Biochemist: The site on this Prevent-host-death protein, from a Lentisphaerota bacterium, is largely helical, with leucines and methionines set among charged side chains. How does a minibinder cover the greasy parts while accommodating the charges?

The target sequence is MSLISVQDVKRKGMSVVDAALKDGPVQLVRSNRAEYVVLSTKDYQELIDDLSEARLEASMRDLQAGRVRRGTAAKLMADLVEAP

The starting binder is SSSDMKIEAELKDGKVERLRIYGPGPEAKAISENKDVIIELAKKNKAVDRLLKMAAAGELPPENLVEHVKKIVH

Structure prediction before any mutation:
């Protein structure tokens, strides 16, 4: 994971981040701390896909073990629709 | 009852494009009335898309569909 200072971005612009993103996620350093992580949209979507697959597999294991949480169908759908 | 519910999926380019939900009961009604939300989630999320295909293939009980979707996106 590449490290880039916020000052370098301020001086050189986003091109320094764009170049580093070709090698994976970038950490932005401010005040001697890695305050931010920058991902390409593609890399972010890959992380979300991987997390989602892991959550699906865990949910299916819970079902097979009888660890099912049920509410009314209307409540479950309302929760799904209202989730940010 | 859960054995009465059925889900069919229509695919485009290997992804779920449409759902048809059959059966009496509140689970089928809730899913059918909100299927556009579920399809939009599947467009953005490969695991939701796979879940819908599994439910349509009879590989998991369709009445648990919404619970699995919530687990994936929560």
């Amino acid at each position: 994971m590449s490290l880039i200072s916020v000052q370098d971005v301020k001086r050189k612009g986003m091109s320094v981040v764009d170049a580093a993103l070709k090698d994976g996620p970038v950490q932005l350093v401010r005040s001697n701390r890695a305050e931010y992580v920058v991902l390409s949209t593609k890399d972010y979507q890959e992380l979300i896909d991987d997390l989602s697959e892991a959550r699906l597999e865990a949910s299916m294991r819970d079902l097979q073990a009888g660890r099912v949480r049920r509410g009314t169908a209307a409540k479950l759908m309302a929760d799904l629709v209202e989730a940010p | 009852s859960s054995s009465d519910m059925k889900i069919e999926a229509e695919l485009k380019d290997g992804k779920v494009e449409r759902l048809r939900i059959y059966g009496p009961g509140p689970e089928a009604k809730a899913i059918s009335e909100n299927k556009d939300v579920i399809i939009e989630l599947a467009k953005k999320n490969k695991a939701v898309d796979r879940l819908l295909k599994m439910a349509a293939a009879g590989e998991l009980p369709p009445e648990n569909l919404v619970e699995h979707v919530k687990k994936i996106v929560h």

Structural biologist: All the structures and binding outcomes here are computed, not measured. Each variant is compared with the reference, the best design so far. Substituted residues are always the binder's, and the partners they touch are the target's.

Biochemist: What does L51R+H68G do?

Structural biologist: L51 rests on target L56, while H68 hydrogen-bonds to S59 and touches M60 and L63. The variant ranks far worse, with no reliable binding pose. Putting charge against leucine and deleting the histidine ring could both be costly.

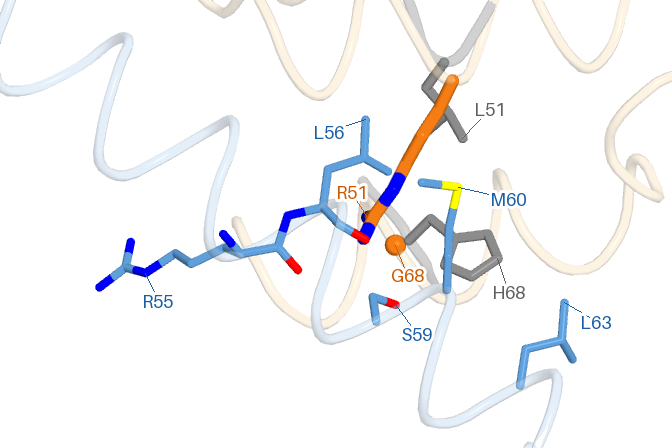
L51R+H68G laid onto the reference pose near target L56, S59, M60 and L63, with old side chains gray, new ones orange and target residues blue. In every panel, a dashed line is a polar contact in that particular model; the text follows the consensus of the predictions, so the two can differ.

Biochemist: And R50H+E67D?

Structural biologist: R50 forms a salt bridge with target E53, and E67 hydrogen-bonds to the R69 backbone. Predicted affinity is lower and the placement uncertain. Both replacements may be too short to reach.

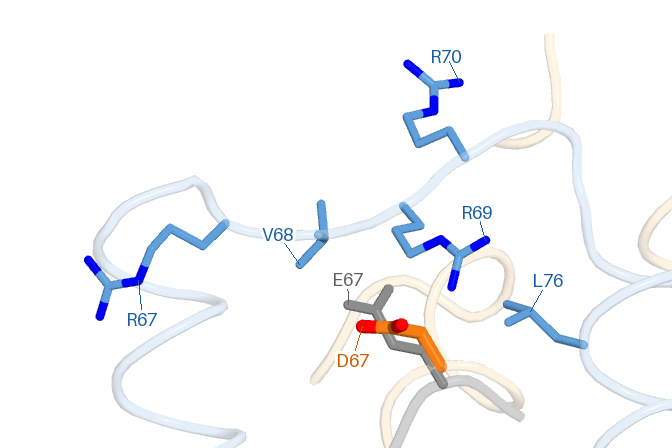
E67D beside target V68, R69 and L76.

Biochemist: What about A30P+K46M+V66G?

Structural biologist: A30 meets target A73, K46 meets D49, and V66 meets L76 and M77. This is expected to hurt, and no clear pose emerges. Proline and glycine both tend to destabilize helices.

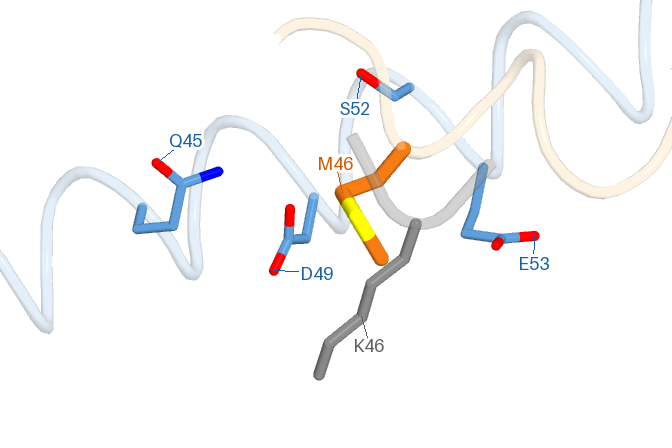
K46M overlaid on the reference pose near target D49 and E53.

Biochemist: How does R50V+I72Y fare?

Structural biologist: Alongside R50's salt bridge, this changes I72, which lies against target S52 and L56. The variant is far less likely to bind, by the model, and has no dependable pose. Valine cannot pair with E53, and tyrosine may crowd the helix.

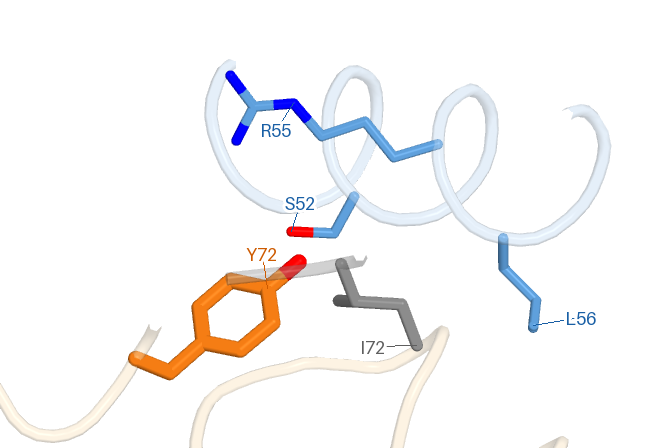
I72Y overlaid on the reference pose near target S52, R55 and L56.

Biochemist: And A47Q+L51S+V73Y?

Structural biologist: A47 sits against target S52, E53 and L56, L51 shares L56, and V73 grazes R55 and L80. Predicted affinity is much lower, with docking unresolved. Surrounding L56 with polar groups is a plausible cause.

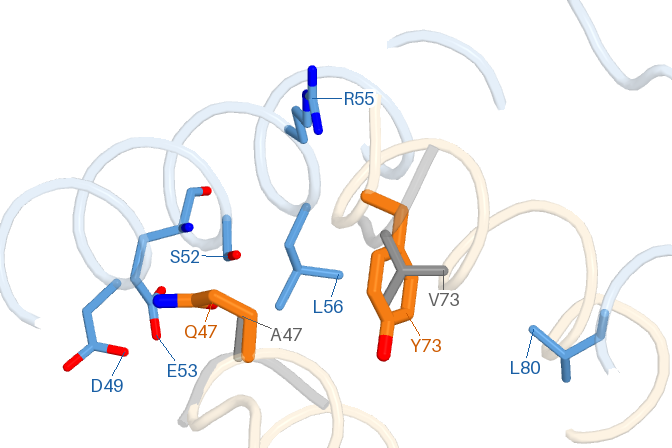
A47Q and V73Y overlaid on the reference pose near target S52, L56 and L80.

Biochemist: What comes of P26E+N34V+E67K?

Structural biologist: P26 brushes target A73, N34 touches M77, and E67 holds R69. It ranks worse, without a trustworthy pose. Lysine near the target's arginine could be unfavorable, but its effect is not isolated.

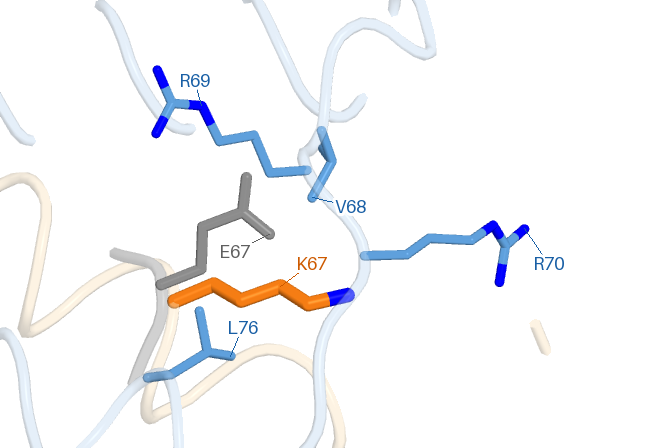
E67K beside target V68, R69 and L76.

Biochemist: Suppose the pair is L51W+E67K?

Structural biologist: Those residues contact target L56 and R69, respectively. The pair is expected to hurt, and the model cannot settle the complex. Tryptophan is nonpolar but may be too bulky.

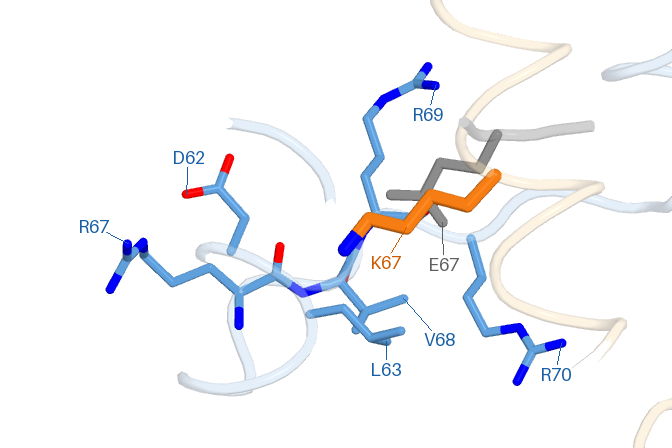
E67K overlaid on the reference pose near target L63, V68 and R69.

Biochemist: What about A47F+N64D+K71W?

Structural biologist: A47 faces the target helix around S52, N64 touches L63, and K71 touches S59. This ranks far worse, and its pose is doubtful. Two large rings may not fit against that helix.

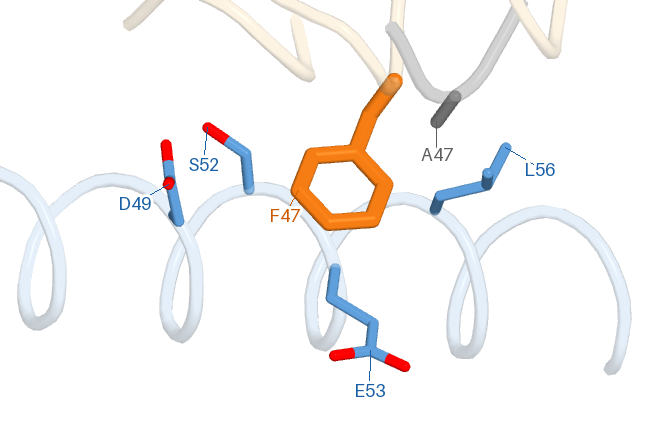
A47F beside target S52, E53 and L56.

Biochemist: And A47Y+V69F?

Structural biologist: A47 adjoins target S52 and L56, and V69 leans on L80. Predicted affinity falls a long way, with no convincing placement. Aromatics replacing small side chains could hold the helices apart.

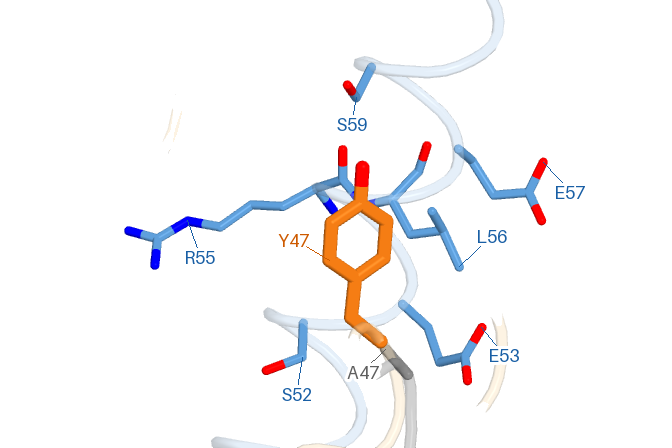
A47Y overlaid on the reference pose near target S52, E53 and L56.

Biochemist: How about N45G+R50Q?

Structural biologist: N45 hydrogen-bonds to target S52, and R50 pairs with E53. By the model, binding is less likely and the geometry unsettled. Glycine cannot make that side-chain bond, nor glutamine a salt bridge.

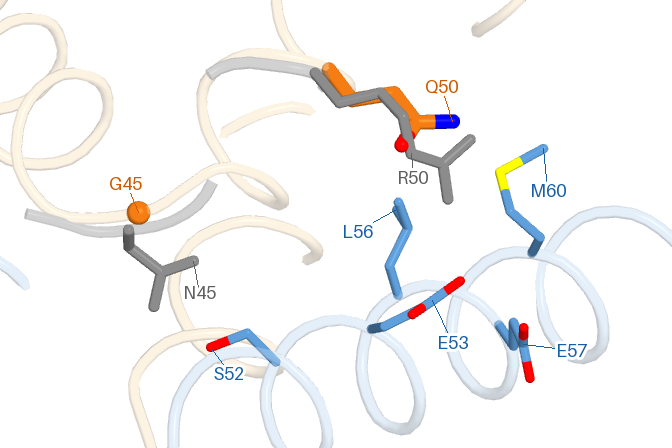
N45G and R50Q near target S52, E53 and E57.

Biochemist: What does A30L+K44E+V73S give?

Structural biologist: A30 touches target A73, while K44 only skims Q45, and V73 skims R55 and L80. It ranks worse and lacks a credible pose. Leucine may need more room than alanine leaves.

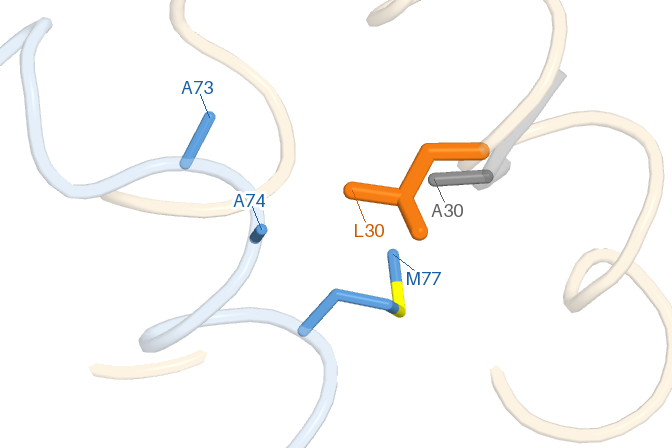
A30L beside target A73, A74 and M77.

Biochemist: And I38N+A47H?

Structural biologist: I38 lies on target M77, and A47 against S52, E53 and L56. This is expected to hurt badly, leaving the pose undetermined. Like the other rings tried at 47, histidine may fit poorly, though asparagine also removes nonpolar surface.

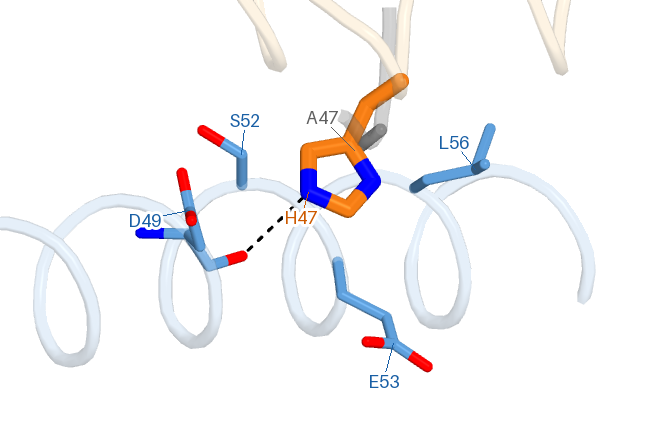
A47H beside target S52, E53 and L56.

Biochemist: What about K44R+K46T+E63Q?

Structural biologist: K44 is marginally in contact with target Q45, K46 touches D49, and E63 has no regular partner. Predicted affinity is lower, with no firm pose. Removing positive charge near D49 might contribute.

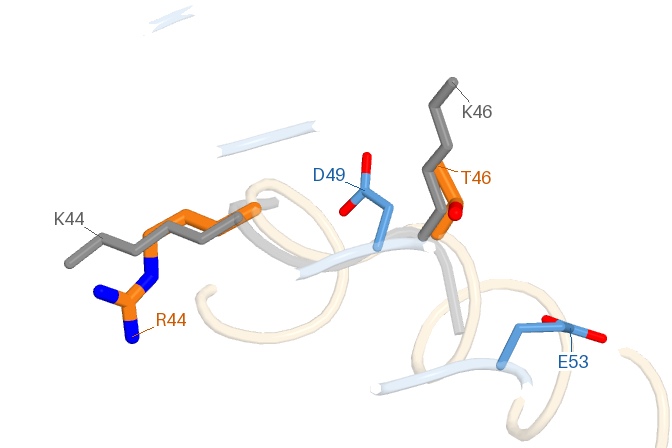
K44R and K46T near target D49 and E53.

Biochemist: And I31Y+K46D+K71D?

Structural biologist: I31 has no lasting contact, and the lysines meet target D49 and S59. The variant ranks worse and is not reliably placed. The aspartates could be repelled by the target's D49 and D62.

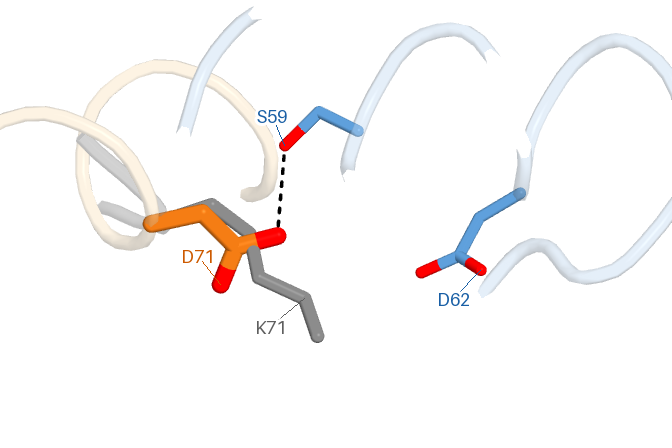
K71D beside target S59 and D62.

Biochemist: How does V37A+R50Y do?

Structural biologist: V37 touches target V81, and R50 bridges to E53. It is less likely to bind, by the model, and the pose is ambiguous. Every replacement of R50 gives up its full positive charge, which suggests the charge matters, though none comes alone.

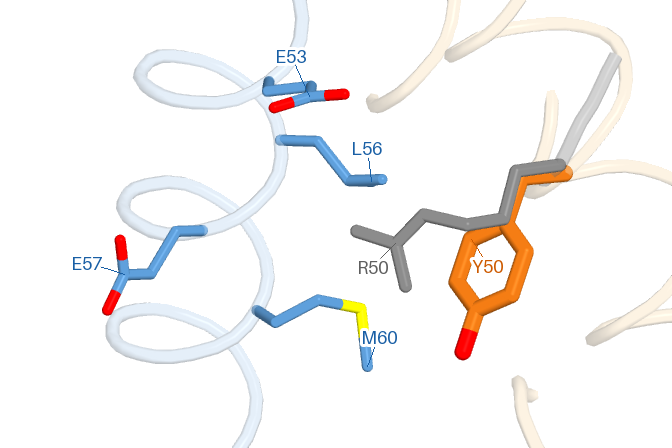
R50Y beside target E53, L56 and E57.

Biochemist: What about I38M+A47I?

Structural biologist: The originals touch target M77 and the patch around S52, respectively. The pair is expected to hurt, and docking stays uncertain. Both changes keep the surface nonpolar, and the contacts offer no explanation.

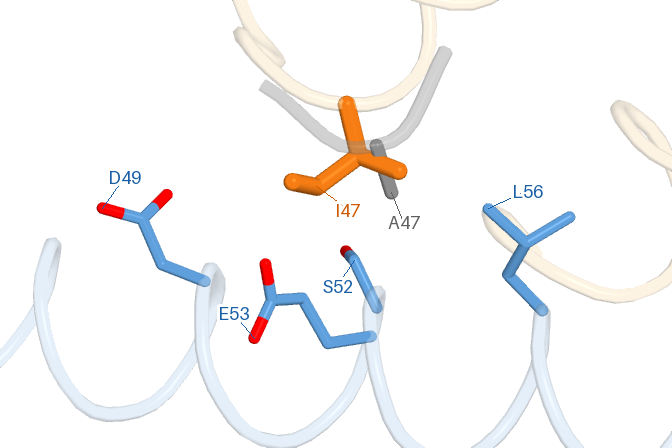
A47I beside target S52, E53 and L56.

Biochemist: And E27F+K70T?

Structural biologist: E27 touches target A73. K70 lies across L76 and L80 and forms a salt bridge with D79, but sits close to the positive R69. The variant ranks far better and becomes the reference.

F27 now covers target A73 and L76, while T70 only brushes R69, L76 and L80. Binder P26, H68 and H74 gain contacts with target A73, L56 and A83, respectively, as binder V37 and I38 lose theirs. Burying leucine under a ring and relieving charge repulsion could each outweigh the lost salt bridge, but the two cannot be separated.

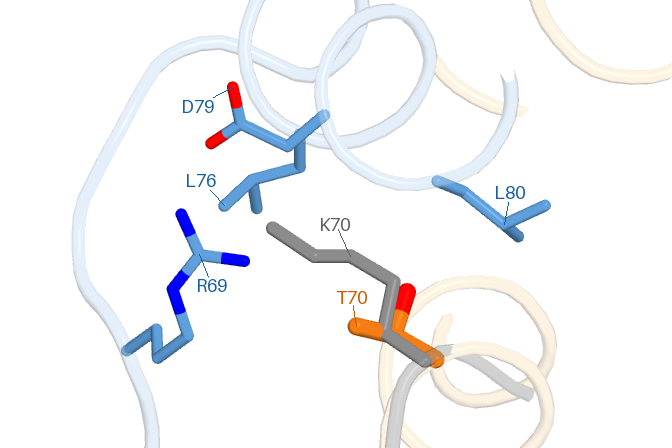
K70T beside target R69, L76, D79 and L80.

Biochemist: From that reference, what does A47I+M54Q+E67R do?

Structural biologist: Here A47 touches target S52 and E53, M54 touches M60, and E67 touches L63 and R69. Predicted affinity is higher, so all three substitutions join the reference.

I47 contacts target S52 and L56, while Q54 has no consistent partner. Binder R67 lies along target V68 and L76 and hydrogen-bonds to the R69 backbone. Binder T70 settles against target D79 and L80, and H74 bonds to the D79 backbone, though the salt bridges from binder R50 to target E57 and binder K71 to target D62 disappear. Better nonpolar packing may explain the gain. Since A47I also appears in a losing variant, its value may depend on the surrounding substitutions.

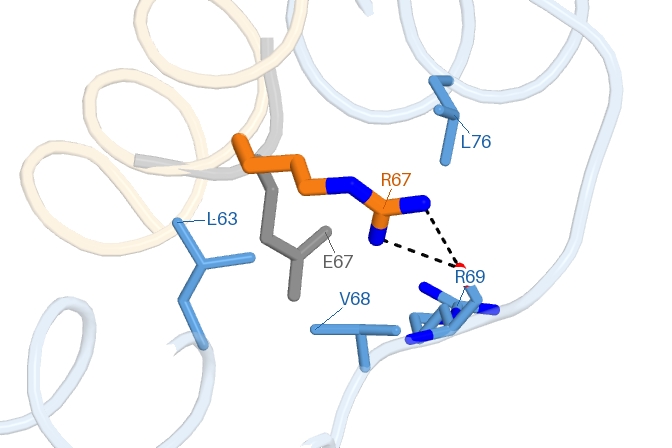
E67R beside target L63, V68, R69 and L76.

Biochemist: What about R67K+K71R?

Structural biologist: Binder R67 holds target V68, L76 and the R69 backbone, and K71 touches S59. This ranks worse, so the reference stands. K67 keeps only L76, while R71 touches A58 and S59 and forms a salt bridge with D62. Arginine's shape and hydrogen bonding at 67 seem to matter more than charge alone, and the new bridge apparently does not compensate.

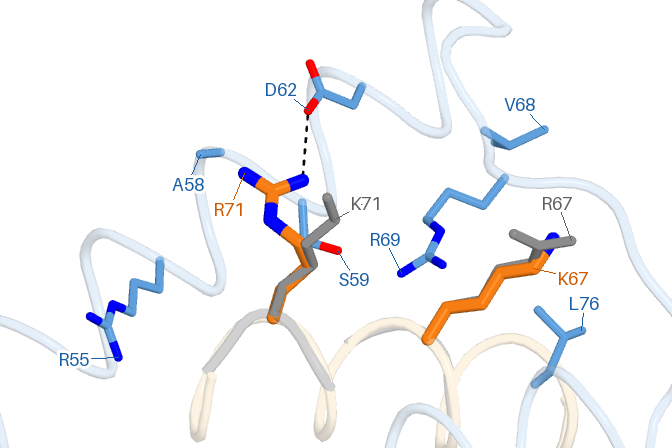
R67K and K71R near target S59, D62, V68, R69 and L76.

Biochemist: Which design comes out best overall?

Structural biologist: The one carrying E27F+A47I+M54Q+E67R+K70T, which ranks far better than the start and has a confidently predicted interface.

Its sequence is SSSDMKIEAELKDGKVERLRIYGPGPFAKAISENKDVIIELAKKNKIVDRLLKQAAAGELPPENLVRHVTKIVH

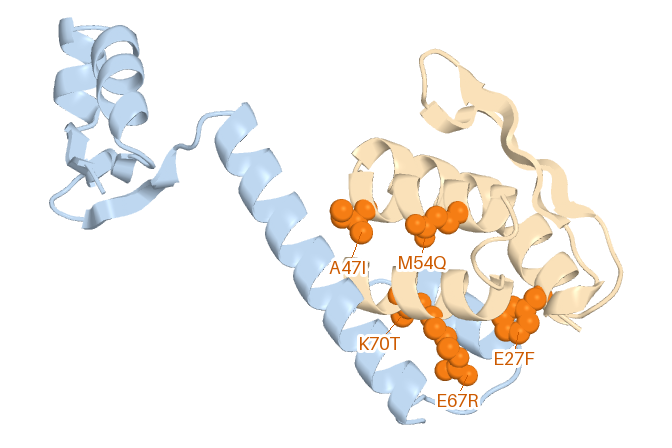
The final complex, with the target pale blue, the binder pale orange and side chains that differ from the start as orange spheres.

Biochemist: So what does this target want from a binder?

Structural biologist: The predictions favor nonpolar cover on two patches. Binder I47, L51 and I72 surround target L56, and H68 joins them while hydrogen-bonding to S59. Binder F27, A30, V66 and V69 cover target A73, L76, M77 and L80.

They also favor well-placed polar groups: binder N45 for target S52, positive K46 and R50 for D49 and E53, arginine at 67 for the R69 backbone, and H74 for the backbone near the target's C-terminus. A short, neutral residue at 70 appears to suit the space near target R69.

They disfavor rings at 47, polar or oversized replacements at 51, loss of positive charge at 46 or 50, and glycine in the contacting helix at 66 or 68. Because every variant combines substitutions, these preferences remain inferences.